# A Nanobody Facing an ACB Domain-Containing Protein

The target is an ACB domain-containing protein from a viral metagenome.

Target sequence: MELNLEQQFQDYVALIKTKDPLPSDSDLLILYGLYKQSTQGDCNTPQPWSIQLAARARWDAWYKNYGMDRNVAMEKYIEKVNELMDEQNGGQ

Starting nanobody sequence: EVQLVESGGGLVQPGGSLRLSCAASGRTSNIFVMGWYRQAPGKGRELVAGILAGDGRTGYADSVKGRFTISRDNAKNTLYLQMNSLRPEDTAVYYCAFGENDLLDYYGGDRYYWGQGTLVTVSS

Folding the sequences together gives this model.
């Protein structure tokens, strides 16, 4: 159901915050980029200077999804959270 | 809560080398970024070198590229700055800083913890 995708997405945003231990920084950046694409669309801000490592890492993660449809980004976010939660439950 | 203690500063002649250390204690599992800053007398604090905790990507200010190397030892929970070919303009108090991971707060910035600083003086 199309109306439920946005709700499911928000439910999964809340769900990943319960994961203990938290995902790796690499996985968290993937989620960050998909979240930004899902909620704001294509990256539309200037690339930070390379010495601004934290801002640049976040920007690069967002920009990596440039051109991705918002609904596709939501679906990929949900899929990634499922993968990370599945690792917690059985993929050790 | 992270506590940071810098060491390794001192007086050195131009062209010399120093290695700064930053020993971290407390909870470091949420640290996303680490770096070295410096503050010369009468100037603002500037970022000199940084490293991302996750993938080890580094960055340097133009003024130190090729002379300074940032690195870390995860087993000792210690951040290093190797400073070679030192110049009088490198004279400053050097601070290490650890930025806390806030990647799941998609609108927030990083929170930083700071050391007390270690003085580096480059003089003939």
């Amino acid at each position: 159901m199309e109306l439920n995708l946005e709700q499911q997405f928000q439910d999964y945003v809340a769900l990943i915050k319960t994961k203990d231990p938290l995902p790796s920084d690499s996985d968290l950046l993937i989620l960050y980029g998909l979240y930004k694409q899902s909620t704001q669309g294509d990256c539309n801000t200037p690339q930070p200077w390379s010495i601004q490592l934290a801002a640049r890492a976040r920007w690069d993660a967002w920009y990596k999804n440039y051109g991705m449809d918002r609904n596709v980004a939501m679906e990929k976010y949900i899929e990634k959270v499922n993968e990370l939660m599945d690792e917690q439950n059985g993929g050790q | 809560e992270v506590q940071l203690v810098e060491s390794g500063g001192g007086l050195v002649q131009p062209g010399g080398s120093l290695r700064l250390s930053c020993a971290a204690s407390g909870r470091t599992s949420n640290i996303f970024v680490m770096g070295w800053y410096r503050q010369a007398p009468g100037k603002g604090r500037e970022l000199v070198a940084g490293i991302l905790a996750g993938d080890g990507r580094t960055g340097y200010a133009d003024s130190v590229k090729g002379r300074f190397t940032i690195s870390r030892d995860n087993a000792k929970n210690t951040l290093y700055l190797q400073m070679n070919s030192l110049r009088p303009e490198d004279t400053a108090v050097y601070y290490c800083a650890f930025g806390e991971n806030d990647l799941l707060d998609y609108y927030g910035g990083d929170r930083y913890y700071w050391g007390q600083g270690t003085l580096v003086t480059v003089s003939s």

The structures here are computed, and so are the verdicts: each rests on a predicted interface, not on a measured affinity.

## G50S + L52Y + A53Q

This variant carries three neighbouring mutations in CDR2. Its predicted binding is weaker than that of the starting design, which remains the working design. There, the binder's Leu52 packs against the target's Leu53, while Gly50 and Ala53 lightly touch Leu53 and Asp25. The variant cannot be placed with confidence, so its new contacts are unknown. Three larger, more polar side chains may suit the area around Leu53 poorly, but the mutations cannot be separated.

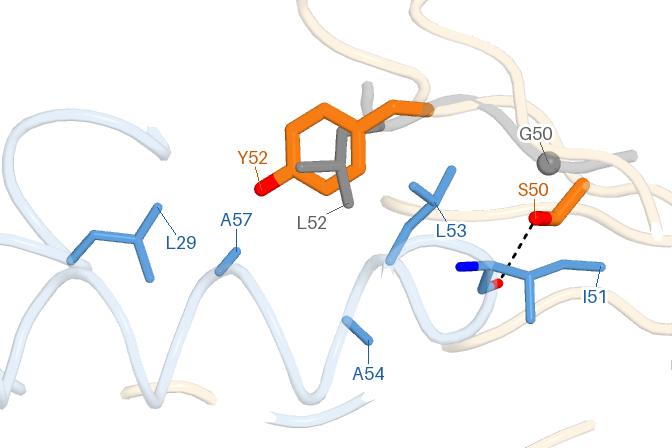
Close-up of L52Y and G50S near target residues Leu29, Ile51, Leu53, Ala54 and Ala57, with old side chains gray, new ones orange and target residues blue. These views use one predicted model apiece and draw its polar contacts as dashes; the text counts only contacts that most of the models share.

## D102N

A single mutation in CDR3 replaces a charged side chain with a neutral one of similar size. Predicted binding is stronger, and D102N enters the working design. Asp102 has no steady contact with the target; Asn102 makes a light one with the target's Arg58. So slight a contact does not fully explain the gain.

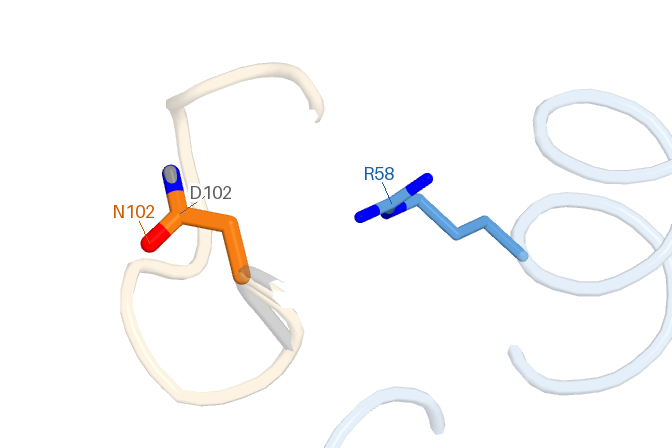
Close-up of D102N beside target residue Arg58.

## N102Y + L104D + Y107L

All three mutations lie in CDR3. Predicted affinity falls sharply, and the working design keeps Asn102, Leu104 and Tyr107. In that design, Leu104 packs on the target's Lys17 and Leu28, while Tyr107 packs on Tyr35 and hydrogen-bonds to Thr39. No dependable pose emerges for the variant. One plausible factor is the loss of Tyr107's hydroxyl and ring, though L104D also puts a charge where a nonpolar side chain was.

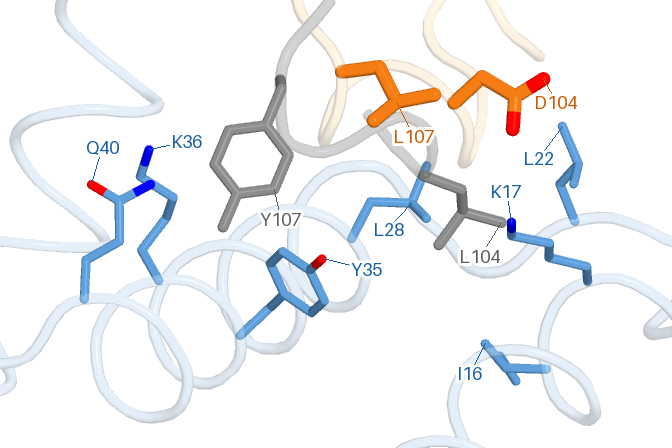
Close-up of L104D and Y107L near target residues Ile16, Lys17, Leu22, Leu28, Tyr35, Lys36 and Gln40.

## F32L + V33L + G108K

Two mutations in CDR1 are joined by one in CDR3. Together they are predicted to be very harmful, and none is kept. Phe32 of the working design packs on the target's Asp25, Leu29 and Ala54; Val33 also meets Ala54, and Gly108 lightly touches Arg58. The variant's own contacts cannot be read reliably. Lys108 would bring a positive charge towards the positive Arg58, which may contribute to the loss.

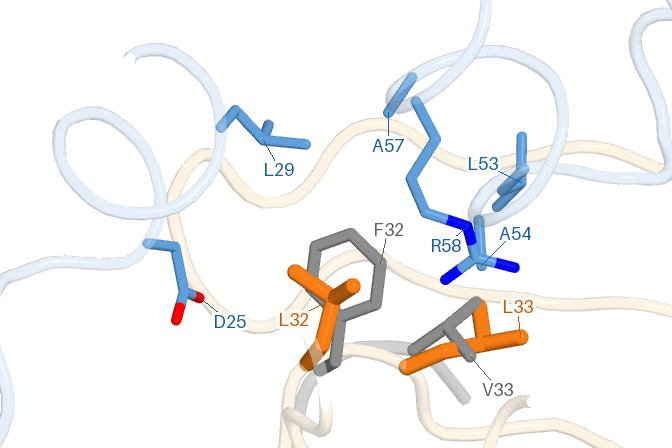
Close-up of F32L and V33L near target residues Asp25, Leu29, Leu53, Ala54, Ala57 and Arg58.

## I31L + F32Q + Y107F

Here CDR1 changes at two positions and CDR3 at one. The combination is predicted to weaken binding greatly, so the working design stands. Before the change, Ile31 lightly touches the target's Asp25, Phe32 packs on Asp25, Leu29 and Ala54, and Tyr107 reaches Tyr35 and Thr39. What replaces these contacts is unresolved. F32Q trades an aromatic ring for a polar side chain, a likely poor match for Leu29 and Ala54.

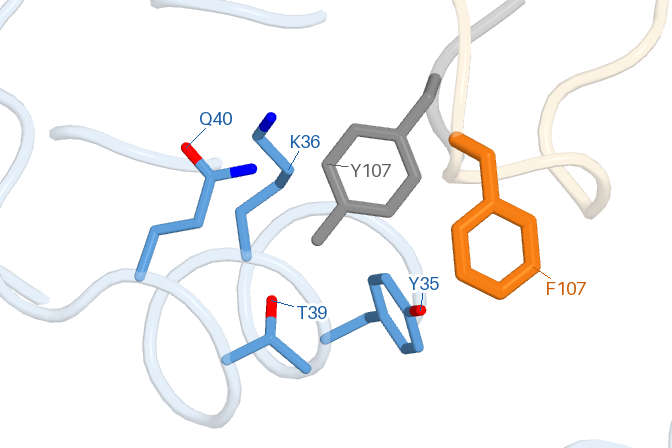
Close-up of Y107F near target residues Tyr35, Lys36, Thr39 and Gln40.

## N101S + G108D + D110G

Three CDR3 positions change at once. Predicted binding is far weaker, and the mutations are dropped. In the working design, Asn101 hydrogen-bonds to the target's Asp25, Gly108 lightly touches Arg58, and Asp110 forms a salt bridge with Arg58. The model finds no trustworthy arrangement for the variant. Gly110 has no charge to offer Arg58, which may account for part of the loss.

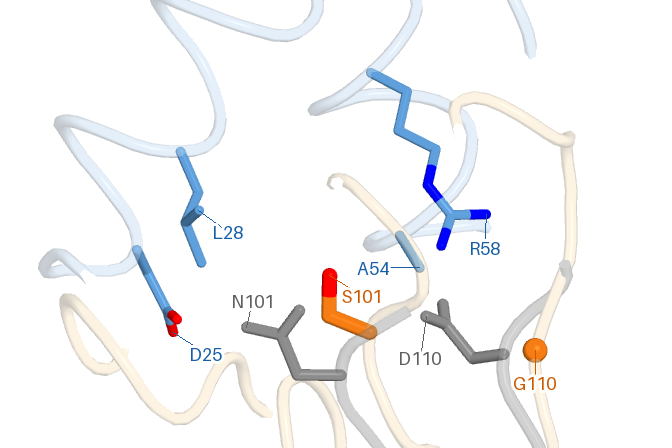
Close-up of N101S and D110G near target residues Asp25, Leu28, Ala54 and Arg58.

## I31L + Y106L + Y112F

One CDR1 mutation accompanies two in CDR3. Predicted affinity drops a long way, leaving the working design unchanged. Its Tyr106 packs on the target's Tyr32, Tyr35 and Tyr77 and hydrogen-bonds to Tyr77, whereas Ile31 and Tyr112 make only light contacts, with Asp25 and Ala54. The variant's interface is too uncertain to describe. Leucine at 106 has neither the ring nor the hydroxyl of tyrosine, a possible reason for the decline.

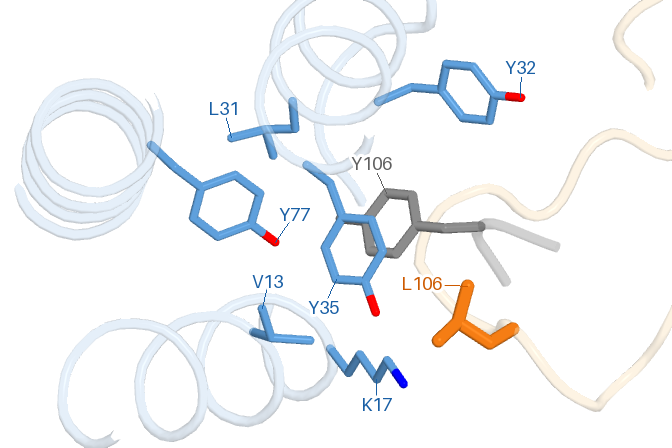
Close-up of Y106L, with the variant laid onto the earlier design's pose, near target residues Val13, Lys17, Leu31, Tyr32, Tyr35 and Tyr77.

## L104Y + Y106R + Y112T

These three mutations are again in CDR3. The result is predicted to be very harmful, and the working design is retained. There, Leu104 packs on the target's Lys17 and Leu28, Tyr106 engages Tyr32, Tyr35 and Tyr77, and Tyr112 grazes Ala54. No new contacts can be assigned with confidence. Arg106 would lack the aromatic ring that meets the target's tyrosines, which may matter here.

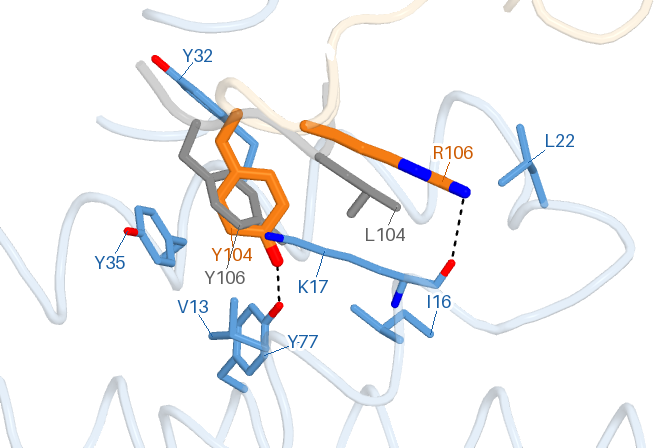
Close-up of L104Y and Y106R near target residues Val13, Ile16, Lys17, Leu22, Tyr32, Tyr35 and Tyr77.

## I51R + G59D + D105N

Two CDR2 mutations are paired with one in CDR3. Predicted binding is stronger, and all three join the working design. Gly59 only brushes the target's Ile51 and Leu53; Asp59 packs on Ser50 and Ile51, and its side chain hydrogen-bonds to Ser50 and to the backbone of Ile51. Arg51 touches Leu53 as lightly as Ile51 of the binder did, and position 105 has no steady contact either way. The new polar contacts of Asp59 probably help, but no variant isolates them.

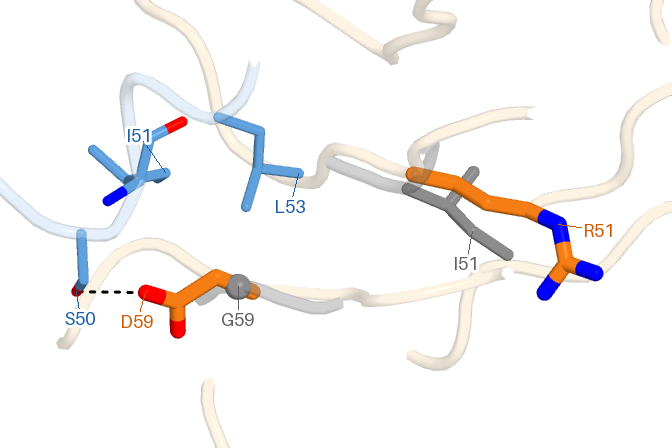
Close-up of G59D and I51R near target residues Ser50, Ile51 and Leu53.

## F32H + D59T + L103M

This variant changes CDR1, CDR2 and CDR3 at one position each. It is predicted to bind much more weakly, and the working design keeps Phe32, Asp59 and Leu103. Those residues pack, respectively, on the target's Asp25, Leu29 and Ala54; on Ser50 and Ile51; and on Leu28, Leu29 and Arg58. The replacements have no reliable pose. Histidine is more polar than phenylalanine, which may fit Leu29 and Ala54 less well.

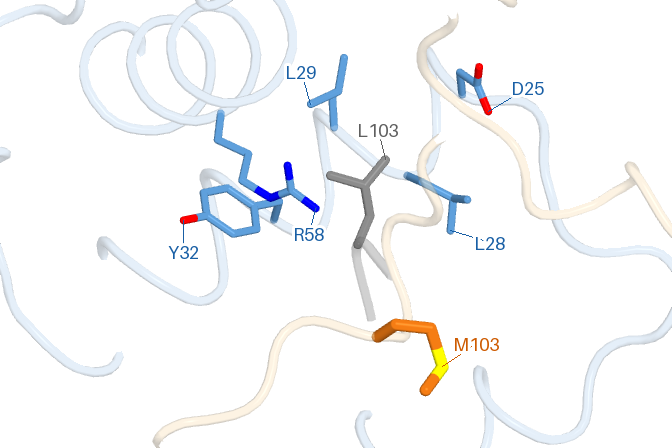
Close-up of L103M, with the variant laid onto the earlier design's pose, near target residues Asp25, Leu28, Leu29, Tyr32 and Arg58.

## N101M

A lone CDR3 mutation swaps a polar side chain for a nonpolar one. Predicted affinity falls steeply, and Asn101 stays. This time the interface is resolved: Asn101's hydrogen bond to the target's Asp25 disappears, Met101 packs on Ala54, and the binder's Phe32 gains contact with Ala57. Methionine's side chain cannot replace the lost hydrogen bond, and the added packing apparently does not compensate.

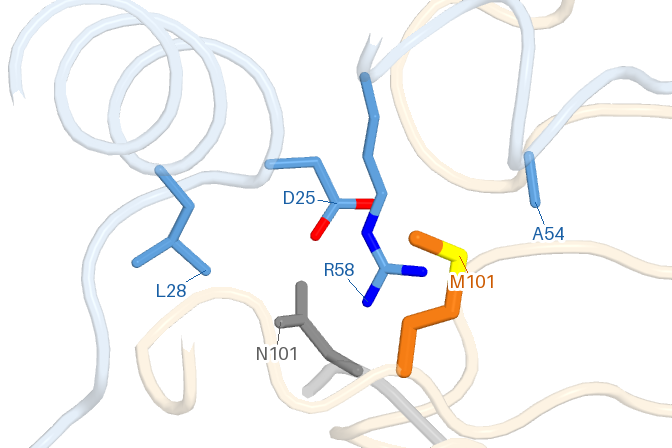
Close-up of N101M near target residues Asp25, Leu28, Ala54 and Arg58.

## L103F + R111Y + Y112D

Three more CDR3 mutations arrive together. They are predicted to strengthen binding, and all enter the working design. Phe103 keeps Leu103's packing on the target's Leu28, Leu29 and Arg58 and adds Tyr32. Position 111 has no steady contact before or after, while Asp112 gives up a light touch on Ala54. Elsewhere, Phe32 gains Ala57, Val33 gains Leu53 and Asn101 gains Leu28, though Arg57 loses its packing on Leu53. The larger aromatic side chain at 103 may favor the wider packing, but the gain belongs to the set.

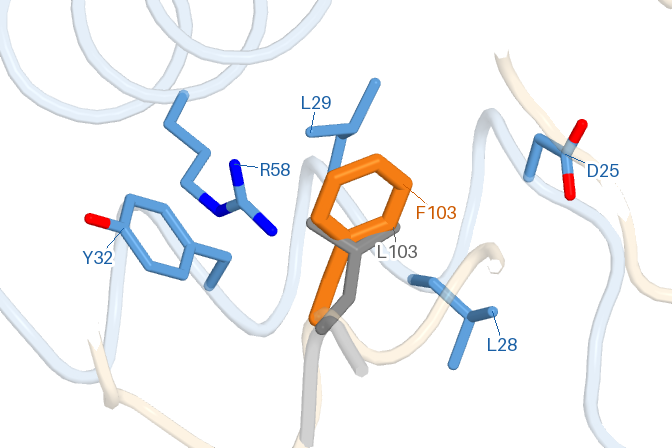
Close-up of L103F near target residues Asp25, Leu28, Leu29, Tyr32 and Arg58.

## G50L + F103I + G109D

One CDR2 mutation combines with two in CDR3. Predicted binding is far weaker, and the working design remains as it was. In it, Gly50 lightly touches the target's Ile51 and Leu53, Phe103 packs on Leu28, Leu29, Tyr32 and Arg58, and the backbone of Gly109 hydrogen-bonds to Arg58. The variant's pose is not credible enough to interpret. Isoleucine lacks phenylalanine's aromatic ring, a possible part of the problem.

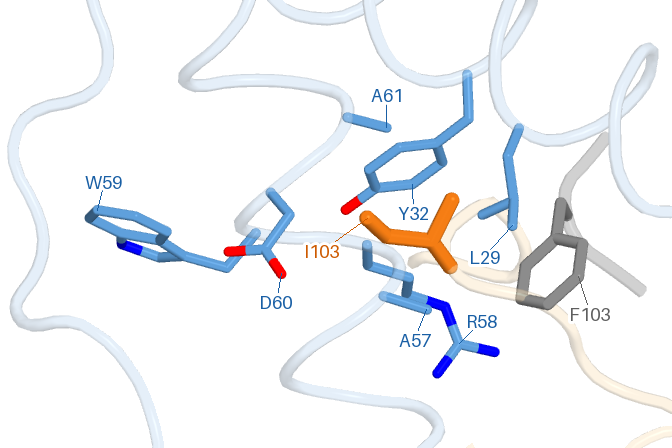
Close-up of F103I, with the variant laid onto the earlier design's pose, near target residues Leu29, Tyr32, Ala57, Arg58, Trp59, Asp60 and Ala61.

## D59T + N101F + L104D

CDR2 changes once and CDR3 twice. The set is predicted to be severely harmful and is not adopted. The binder shifts on the target. Thr59 still hydrogen-bonds to the backbone of Ser50 but loses the bond to the backbone of Ile51; Phe101 loses the hydrogen bond to Asp25. Asp104 gains a salt bridge with Lys17 yet gives up packing on Ile16, Leu28 and Leu31. A charged side chain probably suits those nonpolar neighbours poorly, even with Lys17 nearby.

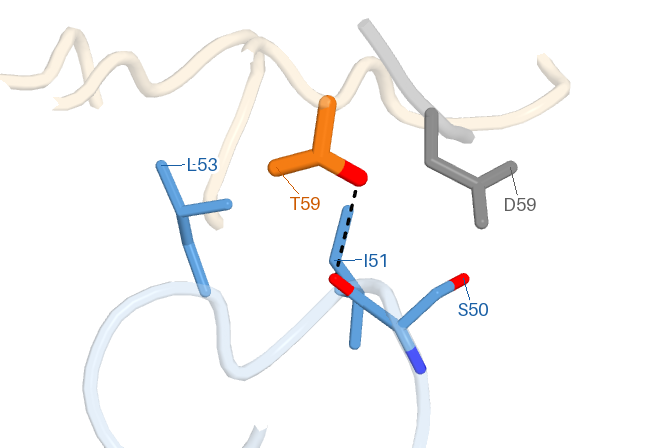
Close-up of D59T near target residues Ser50, Ile51 and Leu53.

## G50T + D59R + L104R

Two CDR2 mutations and one in CDR3 make up this variant. Predicted affinity is much lower, so the working design persists. Its Asp59 holds the target's Ser50 and Ile51, its Leu104 packs on Ile16, Lys17, Leu28 and Leu31, and Gly50 makes only light contact. The new side chains cannot be located dependably. Arg104 would carry a positive charge near the positive Lys17, an expected disadvantage.

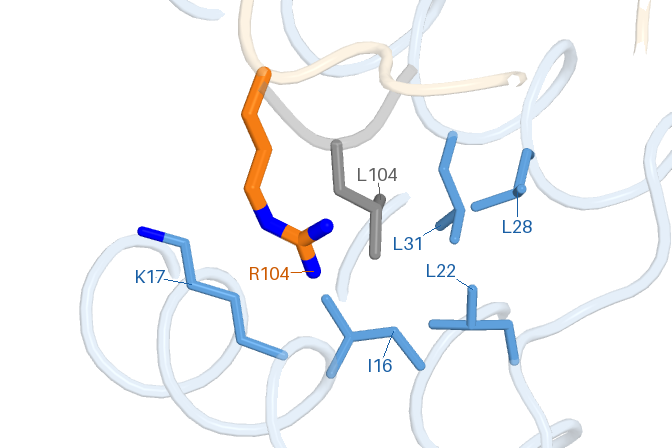
Close-up of L104R near target residues Ile16, Lys17, Leu22, Leu28 and Leu31.

## F32D + G50L + R57T

The mutations fall in CDR1 and, twice, in CDR2. Together they are predicted to weaken binding severely, and none is retained. Phe32 of the working design packs on the target's Asp25, Leu29, Ala54 and Ala57; Gly50 and Arg57 make only light contacts around Leu53. The variant yields no firm set of contacts. Asp32 would place a negative charge near the negative Asp25, which may be unfavorable.

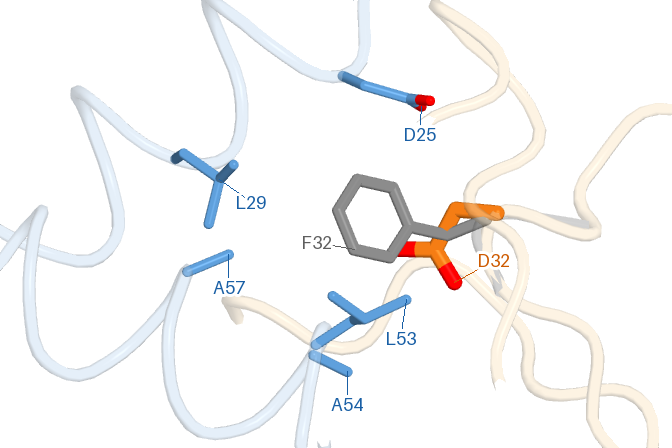
Close-up of F32D, with the variant laid onto the earlier design's pose, near target residues Asp25, Leu29, Leu53, Ala54 and Ala57.

## F103Y

This CDR3 mutation adds a single hydroxyl to an aromatic ring. Predicted binding is nevertheless far weaker, and Phe103 is kept. Tyr103 packs on the target's Ile16 and Leu28, losing Leu29, Tyr32 and Arg58. The hydrogen bonds from Asn101 to Asp25 and from Asn102 to Arg58 vanish too, as does Val33's packing on Leu53; the backbone of Glu100 gains a hydrogen bond to Arg58. The added polarity may disfavor the original packing.

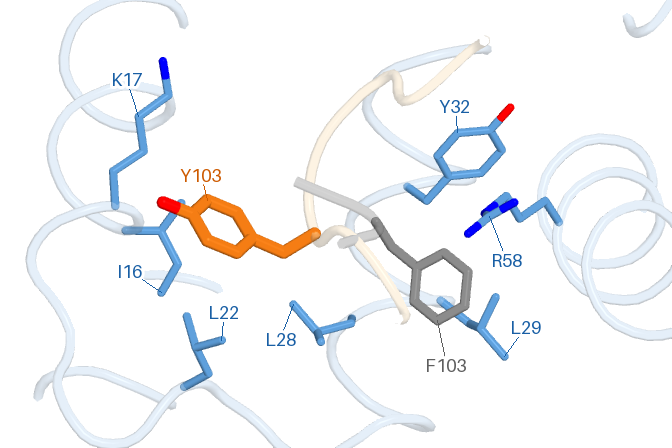
Close-up of F103Y near target residues Ile16, Lys17, Leu22, Leu28, Leu29, Tyr32 and Arg58.

## L52V + Y106L + G109R

CDR2 contributes one mutation and CDR3 two. The variant is predicted to bind far more weakly, and the working design does not change. Val52 still packs on the target's Leu53. Leu106 keeps contact with Tyr32 and Tyr35 but loses the hydrogen bond to Tyr77, while Arg109 replaces a backbone hydrogen bond to Arg58 with a light touch. Like charges at 109 and Arg58 may add to the damage.

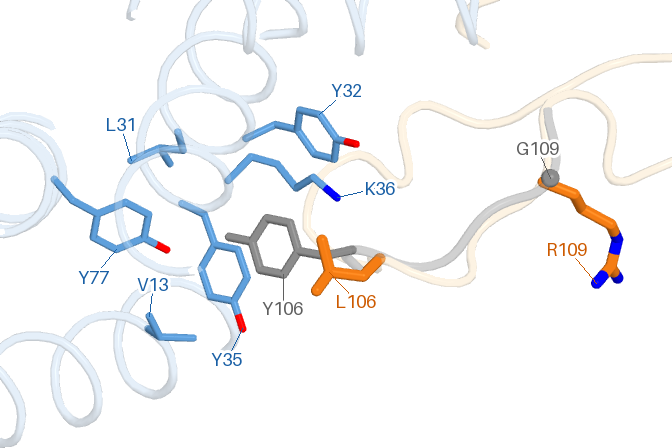
Close-up of Y106L and G109R near target residues Val13, Leu31, Tyr32, Tyr35, Lys36 and Tyr77.

## The resulting design

The best design overall is the working design that emerged from L103F + R111Y + Y112D. It also carries D102N, I51R, G59D and D105N, and its predicted binding is far stronger than the starting design's.

Final nanobody sequence: EVQLVESGGGLVQPGGSLRLSCAASGRTSNIFVMGWYRQAPGKGRELVAGRLAGDGRTDYADSVKGRFTISRDNAKNTLYLQMNSLRPEDTAVYYCAFGENNFLNYYGGDYDYWGQGTLVTVSS

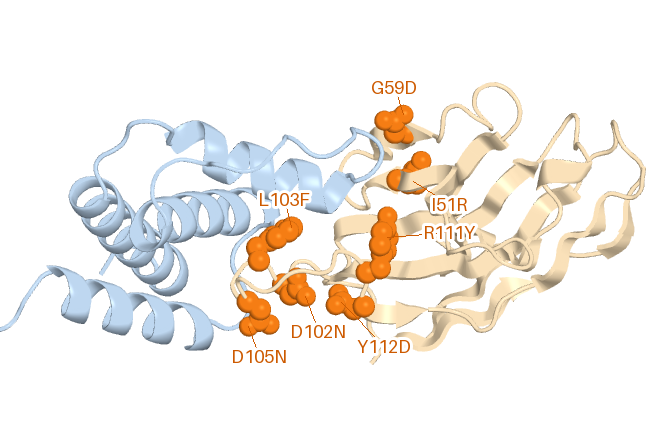
The whole final complex, with the target pale blue, the binder pale orange and the side chains that differ from the start shown as orange spheres.

## What this target wants from a binder

The predictions favor a nonpolar core with polar contacts around it. Phe103 best serves the surface formed by the target's Leu28, Leu29, Tyr32 and Arg58. Tyrosine there is harmful on its own; isoleucine and methionine fail only in combinations. Leu104 suits Ile16, Leu28 and Leu31, and the predictions advise against charge at that position. Phe32 fits Leu29, Ala54 and Ala57, with every tested replacement appearing in a losing set.

Among the polar positions, Asn101 has the clearest support: losing its hydrogen bond to Asp25 through N101M alone is costly. Asn102 is preferred to aspartate, although the reason is less clear. Asp59 appears useful beside Ser50 and Ile51, and Asp110 beside Arg58, but neither effect is isolated. Tyr106 offers both a ring for Tyr32 and Tyr35 and a hydrogen bond to Tyr77.

Small glycines at 50 and 109 also look worth keeping, again on combined evidence. What the predictions most consistently discourage is trading nonpolar packing for charge, or giving up the polar partners of Asp25 and Arg58.